# A nanobody against a Parcubacteria GIY-YIG domain protein

The surface covered by this nanobody combined a largely hydrophobic strand, a charged patch on a neighbouring strand and the end of the target's last helix. The target was a GIY-YIG domain-containing protein from the Parcubacteria group, and the sequence used may represent just one domain.

Target sequence: MIARKTKRYWVYILESLKDHRTYVGYTKDLEVRLTKHNSGQVKSTKHRRPLIILYKEMFQTKGEAKEKELWWKSRGGRQELKKLFY

Starting nanobody (VHH): QVQLQESGGGLVQPGGSLRLSCAASGLIFRIIAMGWFRQAPGKEREFVAMIQSRRGTTDYADSVKGRFTISRDNGKNTVYLQMDSLKPEDTAVYYCAAQEAYTGRVRDEGEYDSWGQGTQVTVSS

Predicted structure:
Amino acid sequence: MIARKTKRYWVYILESLKDHRTYVGYTKDLEVRLTKHNSGQVKSTKHRRPLIILYKEMFQTKGEAKEKELWWKSRGGRQELKKLFY
Amino acid sequence: QVQLQESGGGLVQPGGSLRLSCAASGLIFRIIAMGWFRQAPGKEREFVAMIQSRRGTTDYADSVKGRFTISRDNGKNTVYLQMDSLKPEDTAVYYCAAQEAYTGRVRDEGEYDSWGQGTQVTVSS
């Protein structure tokens, strides 16, 4: 079965292997964005490379993805992140 | 570019035991979870068990809970499935699978990025 082409909005969490801290981001194309992070094309993570992905979640709408991104950046989201991976 | 290789399948009598192994190679640092699925003749592939690489958290399908145990080695590049009290309905091809990012849907085969070729387990008298 060929997957139906739909709009995709990704929320993702990276971990820096250099500083062991996380980065929460949002993108329409996760593979392209991960490549940009690890090739030094993202200013905020350029000096934190290499980065690995811990988490990804796909949403059908931009609003849902942005809401989830904000949640992961909140105190509650950070506590859940610690519970899942630390 | 994660590659998975299963081993340990075979023929066993009801009530018997088998231990499956799944060795990961390649970019293994990308693996966040590993699991087992199985497909019996004429059936859909179904979830069996998973283990998260970071916390070691496990999940089991209800049909195998208490009989199967998933574990990993110290290097975390090999995962095992200890299968005890085997029944004829456990007969299937068993597939090892890996998630390269945690998605929360650990029982959904569509959320696994890498797959082995499968190993046959047959439970018969």

Numbering is sequential along each chain and follows no antibody scheme. All structures and binding effects here were computed, and only experiments could confirm them. Each trial made one substitution in the parent, meaning the best design up to that point, and was compared with it.

## Trial 1: R54S

In CDR2, the binder's Arg54 formed a salt bridge with target Glu15 and lay against target Phe85. Replacing it with serine was predicted to impair binding, and the starting design remained the parent. The variant could not be placed reliably on the target. Serine is short and uncharged, so it probably gave up both the charge pairing and the cover over the ring.

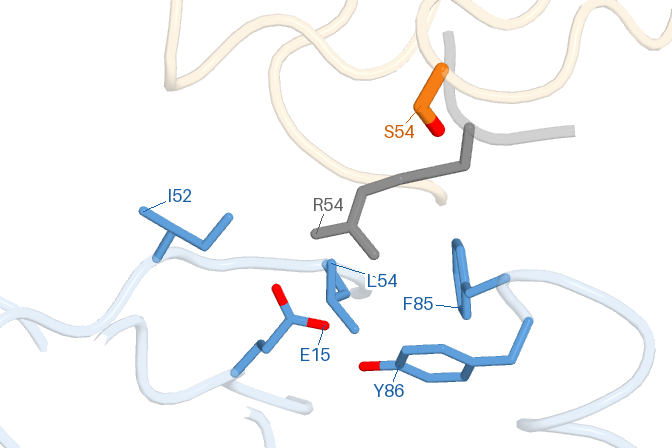
R54S laid onto the parent's pose near target Glu15 and Phe85, with the old side chain in gray, the new one in orange and target residues in blue. The close-ups each come from a single predicted structure, whose polar contacts are dashed; the text counts only contacts that most of the models share.

## Trial 2: G104R

Gly104, in the binder's CDR3, had no consistent contact with the target. With arginine there, predicted affinity increased, and the variant became the parent.

The new side chain rested against target Tyr55 and hydrogen-bonded to it. Reaching this extra surface apparently outweighed two drawbacks: the arginine sat near the like charge of target Lys68, and binder Tyr102 lost its contact with target Leu84.

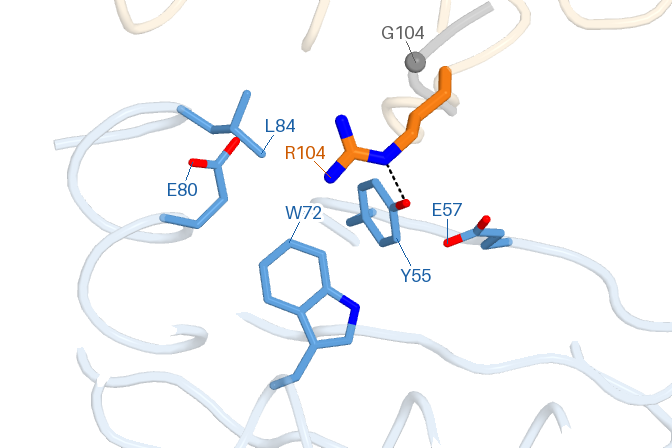
G104R with target Tyr55, Glu57, Trp72, Glu80 and Leu84.

## Trial 3: A101G

The binder's Ala101, also in CDR3, sat against target Ile53 and Lys56. Removing its methyl group was predicted to boost binding greatly, and the glycine was carried forward alongside Arg104.

Gly101 only grazed the target strand from Ile53 to Lys56, but binder Glu100 gained a hydrogen bond to target Lys56 involving the backbone, and Arg104 was no longer close to target Lys68. Glycine's small size and backbone freedom may have let the loop settle more comfortably along the strand.

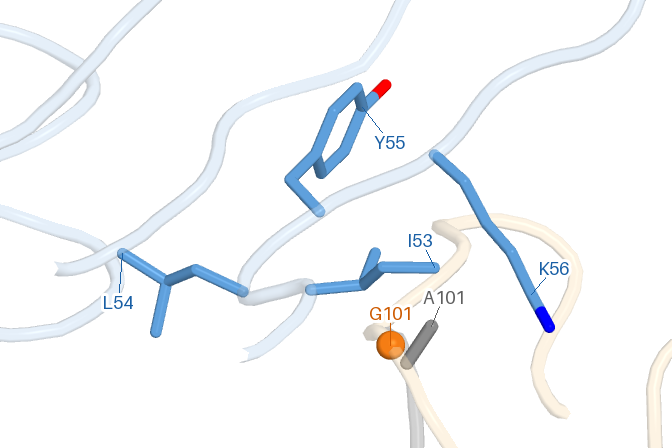
A101G beside target Ile53, Leu54, Tyr55 and Lys56.

## Trial 4: G101F

Phenylalanine was tried next at binder position 101, where glycine made only light contact with target residues 53 to 56. The variant ranked far worse, and glycine stayed. No dependable binding pose emerged. The likely explanation was that the loop ran too close to the strand to accommodate a ring.

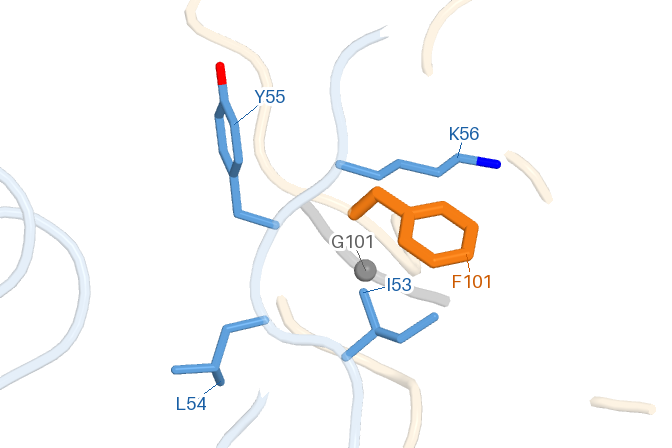
G101F with the target strand from Ile53 to Lys56.

## Trial 5: G101L

Leucine, a more flexible hydrophobic residue, then replaced the same lightly touching Gly101. Predicted affinity decreased sharply, and the substitution was dropped. Again the model found no convincing placement. Glycine had now outranked alanine, phenylalanine and leucine, suggesting that this position needed clearance or flexibility more than added hydrophobic surface.

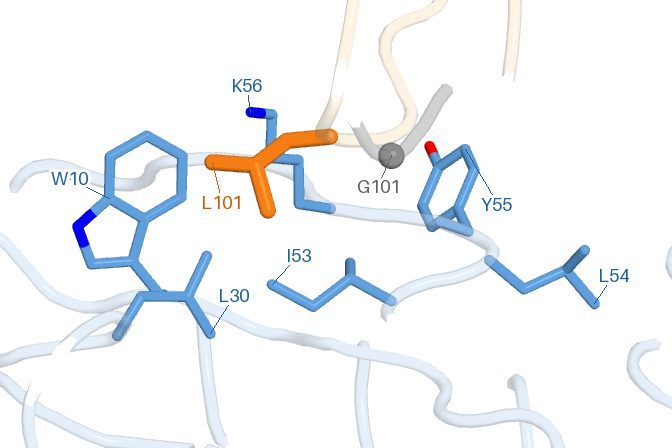
G101L superimposed on the parent's pose, with target Trp10, Leu30 and Ile53 to Lys56.

## Trial 6: S53L

Ser53 in the binder's CDR2 did not regularly touch the target. The leucine variant was predicted to bind better and became the parent, retaining Gly101 and Arg104.

Leu53 made no lasting target contact either. However, binder Ile32 in CDR1 regained a contact with target Phe85 that had been present in the starting design. Leucine may have helped position the neighbouring loops, though the contacts did not establish a mechanism.

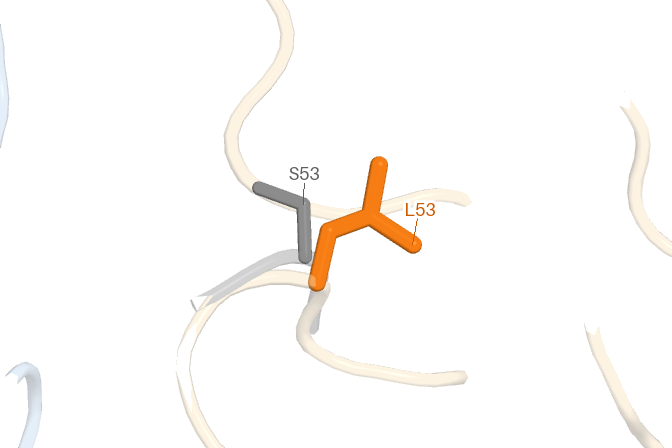
S53L, with no target residue near enough to be drawn.

## Trial 7: Y102F

The binder's Tyr102, in CDR3, made backbone-to-backbone hydrogen bonds with target Leu54 and Lys56, while its ring lay against target Tyr55 and Phe85. Changing it to phenylalanine left predicted affinity essentially unchanged, so tyrosine was kept. Phe102 preserved all those contacts, which implied that the tyrosine hydroxyl contributed little.

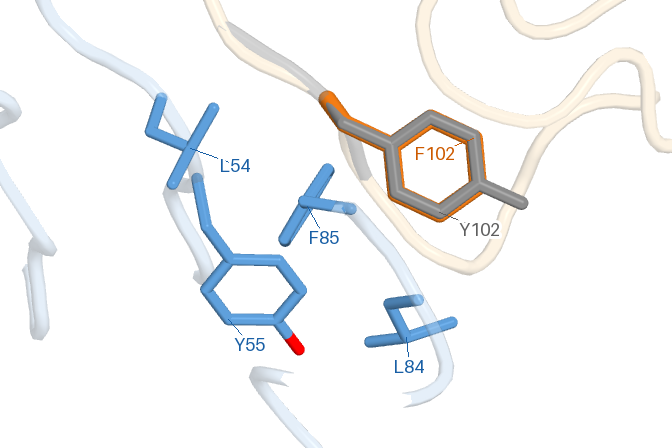
Y102F among target Leu54, Tyr55, Leu84 and Phe85.

## Trial 8: Q52I

Gln52 in the binder's CDR2 hydrogen-bonded to the backbone of target Leu84 and touched target Phe85. An isoleucine variant ranked about level with the parent and was not adopted.

Ile52 kept the Phe85 contact but could not supply the side-chain hydrogen bond, while binder Tyr102 recovered its contact with target Leu84. The extra nonpolar packing may have offset the polar loss.

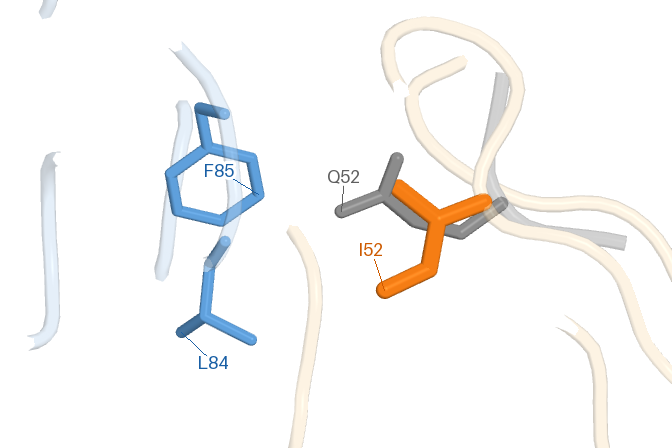
Q52I next to target Leu84 and Phe85.

## Trial 9: Y102K

Lysine replaced the binder's Tyr102, the residue that paired with the target strand and packed against target Tyr55 and Phe85. This was predicted to diminish binding severely, and the parent stood.

The variant had no trustworthy pose. Lysine could in principle make the same backbone hydrogen bonds, so the trouble probably lay in putting a flexible, charged chain where a ring had met aromatic neighbours.

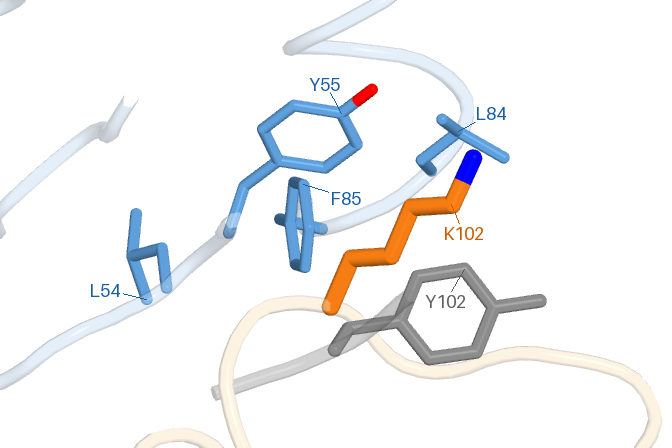
Y102K with target Leu54, Tyr55, Leu84 and Phe85.

## Trial 10: T103L

Next along CDR3, the binder's Thr103 rested against target Lys56. With leucine in its place, the design was predicted to bind much worse and was set aside.

Its position on the target was uncertain. Leucine may have been too bulky, or threonine's branched, polar side chain may have supported the loop's shape beside the paired strand. This one substitution could not separate those explanations.

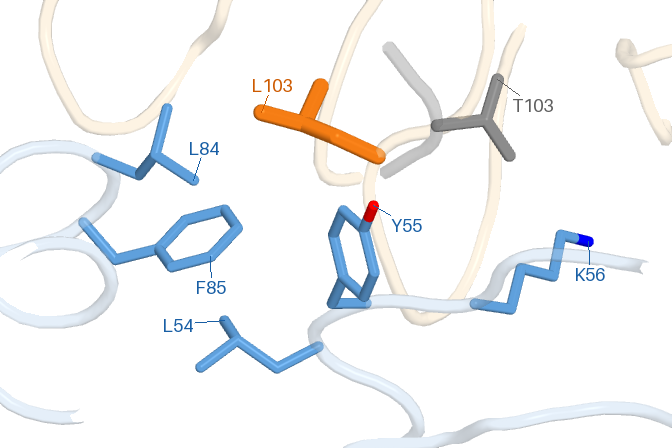
T103L overlaid on the parent's pose near target Leu54, Tyr55, Lys56, Leu84 and Phe85.

## Trial 11: R55K

From CDR2, the binder's Arg55 hydrogen-bonded to the backbone of target Lys83 and lay along target Phe85 and Tyr86. Lysine made no appreciable difference to predicted binding, and arginine was retained.

Lys55 reproduced these interactions and also touched target Leu84. Either long, positively charged side chain seemed able to cover the aromatic residues and donate a hydrogen bond at the helix end.

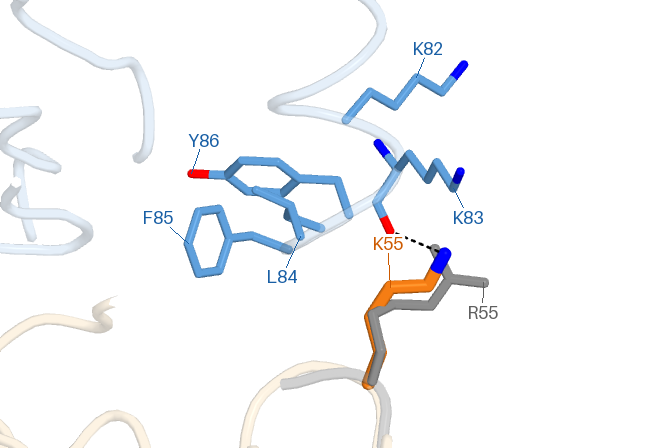
R55K beside the target segment from Lys82 to Tyr86.

## Trial 12: R54Y

Tyrosine was substituted for the binder's Arg54, which paired with target Glu15 and contacted target Phe85. The design ranked far below the parent and was discarded.

As with serine, no reliable complex was obtained. A small polar residue and a large aromatic one had both fallen short, pointing to arginine's combination of positive charge and reach as the probable requirement.

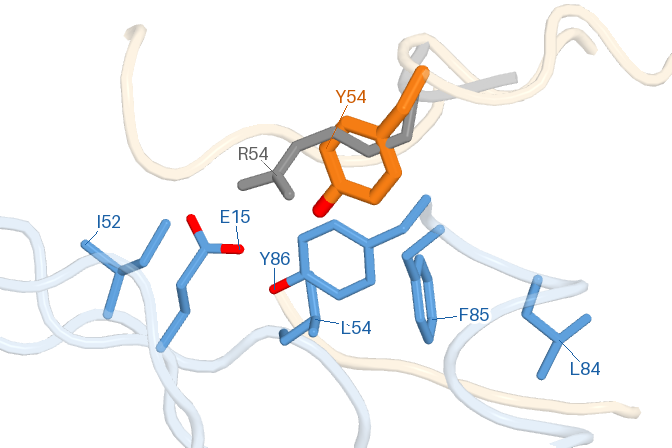
R54Y placed on the parent's pose, with target Glu15, Ile52, Leu54 and Leu84 to Tyr86.

## Trial 13: F29S

In CDR1, the binder's Phe29 packed against target Leu17 and Ile52. Shrinking it to serine was predicted to leave binding much as it was, and the parent was unchanged. Ser29 only brushed those residues, so the ring's hydrophobic contact apparently added little.

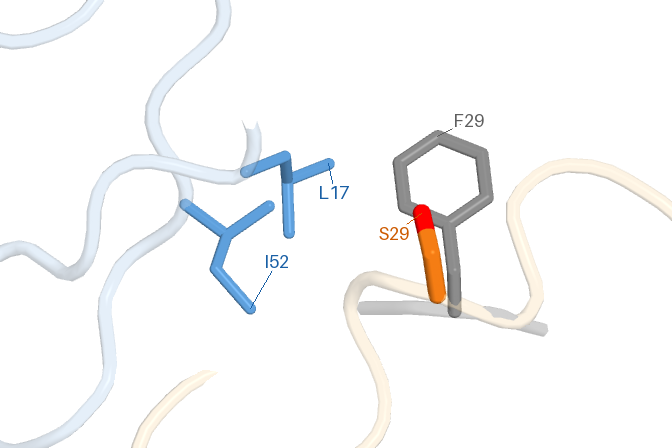
F29S near target Leu17 and Ile52.

## Trial 14: F29W

Tryptophan offered a larger ring in place of binder Phe29, against the same target Leu17 and Ile52. The variant ranked about the same as the parent, and phenylalanine stayed. Despite its size, Trp29 made only glancing contact. Tolerance of both serine and tryptophan suggested a forgiving position at the edge of the interface.

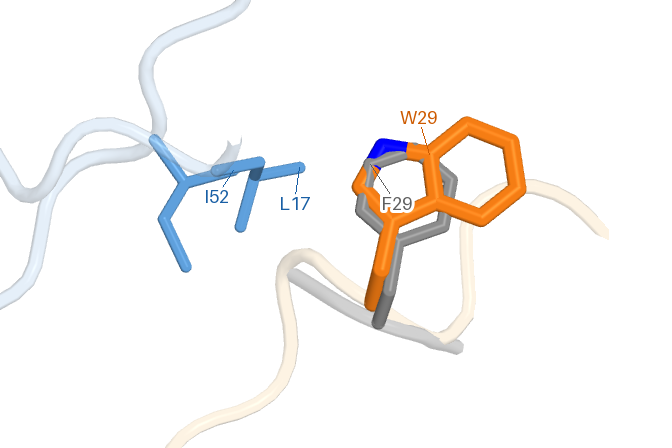
F29W with target Leu17 and Ile52.

## Trial 15: D113Q

Near the end of CDR3, the binder's Asp113 formed a salt bridge with target Lys56. On substitution with glutamine, predicted affinity decreased steeply, so aspartate was kept.

The model could not settle on a credible pose. Glutamine can form hydrogen bonds but has no negative charge, making loss of the salt bridge the likeliest cause, although its greater length may also have mattered.

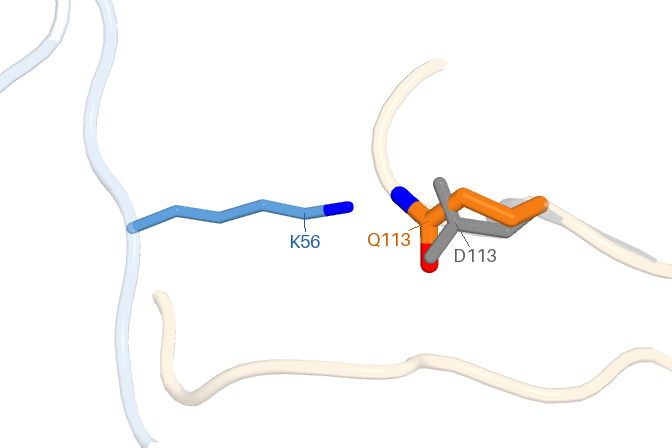
D113Q mapped onto the parent's pose beside target Lys56.

## Trial 16: Y102H

Histidine replaced the binder's Tyr102, whose backbone bonded to target Leu54 and Lys56 and whose ring met target Tyr55 and Phe85. It was predicted to impair binding greatly and was not carried forward.

His102 nevertheless kept the same hydrogen bonds and packing partners, so the contacts alone did not explain the drop. Taken with the phenylalanine and lysine results, it suggested that the site favored a larger, more hydrophobic ring than histidine's.

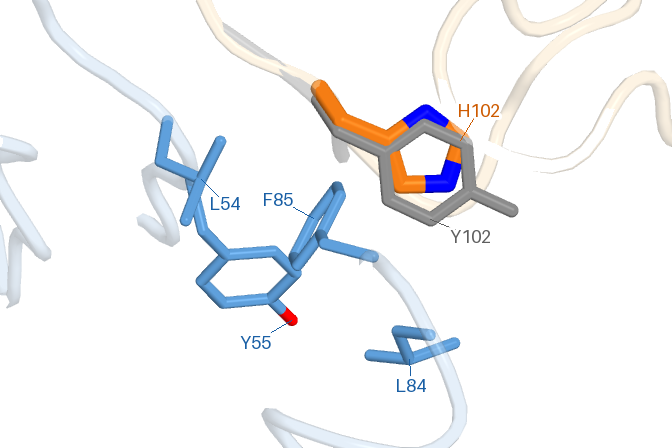
Y102H among target Leu54, Tyr55, Leu84 and Phe85.

## The best design and what the target favors

The best design came from trial 6 and combined G104R, A101G and S53L. It ranked far better than the starting nanobody, and its interface was predicted with confidence. In this model, binder Arg104 formed a salt bridge with target Glu80, in place of the Tyr55 contacts seen when it was introduced.

Final sequence: QVQLQESGGGLVQPGGSLRLSCAASGLIFRIIAMGWFRQAPGKEREFVAMIQLRRGTTDYADSVKGRFTISRDNGKNTVYLQMDSLKPEDTAVYYCAAQEGYTRRVRDEGEYDSWGQGTQVTVSS

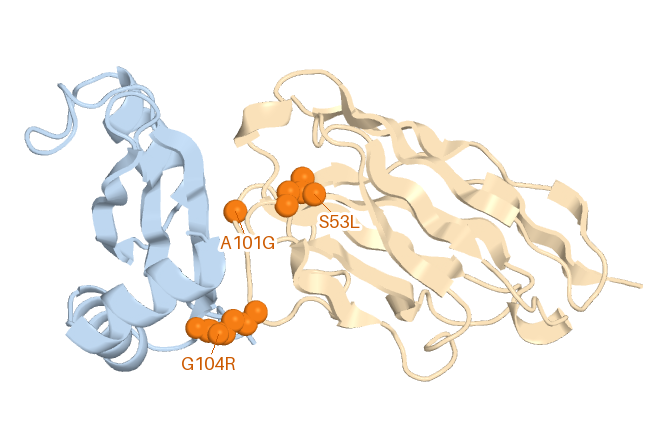
The final complex, with the target in pale blue, the binder in pale orange and side chains that differ from the start as orange spheres.

The predictions favored a CDR3 lying close along the target strand, with backbone hydrogen bonds to target Leu54 and Lys56. That arrangement did best with glycine at binder position 101, tyrosine or phenylalanine at 102 against target Tyr55 and Phe85, and threonine retained at 103.

Around this core, the predictions favored complementary charges: binder Arg54 for target Glu15, binder Asp113 for target Lys56, and binder Arg104 within reach of target Tyr55 or Glu80. Leucine at binder position 53 seemed to help indirectly. There was more latitude elsewhere in the binder, with glutamine or isoleucine at 52, arginine or lysine at 55, and small or large residues at 29 all ranking similarly.

On these predictions, the changes to avoid in the binder were bulk at 101, lysine or histidine at 102, leucine at 103, and loss of the charge at 54 or 113.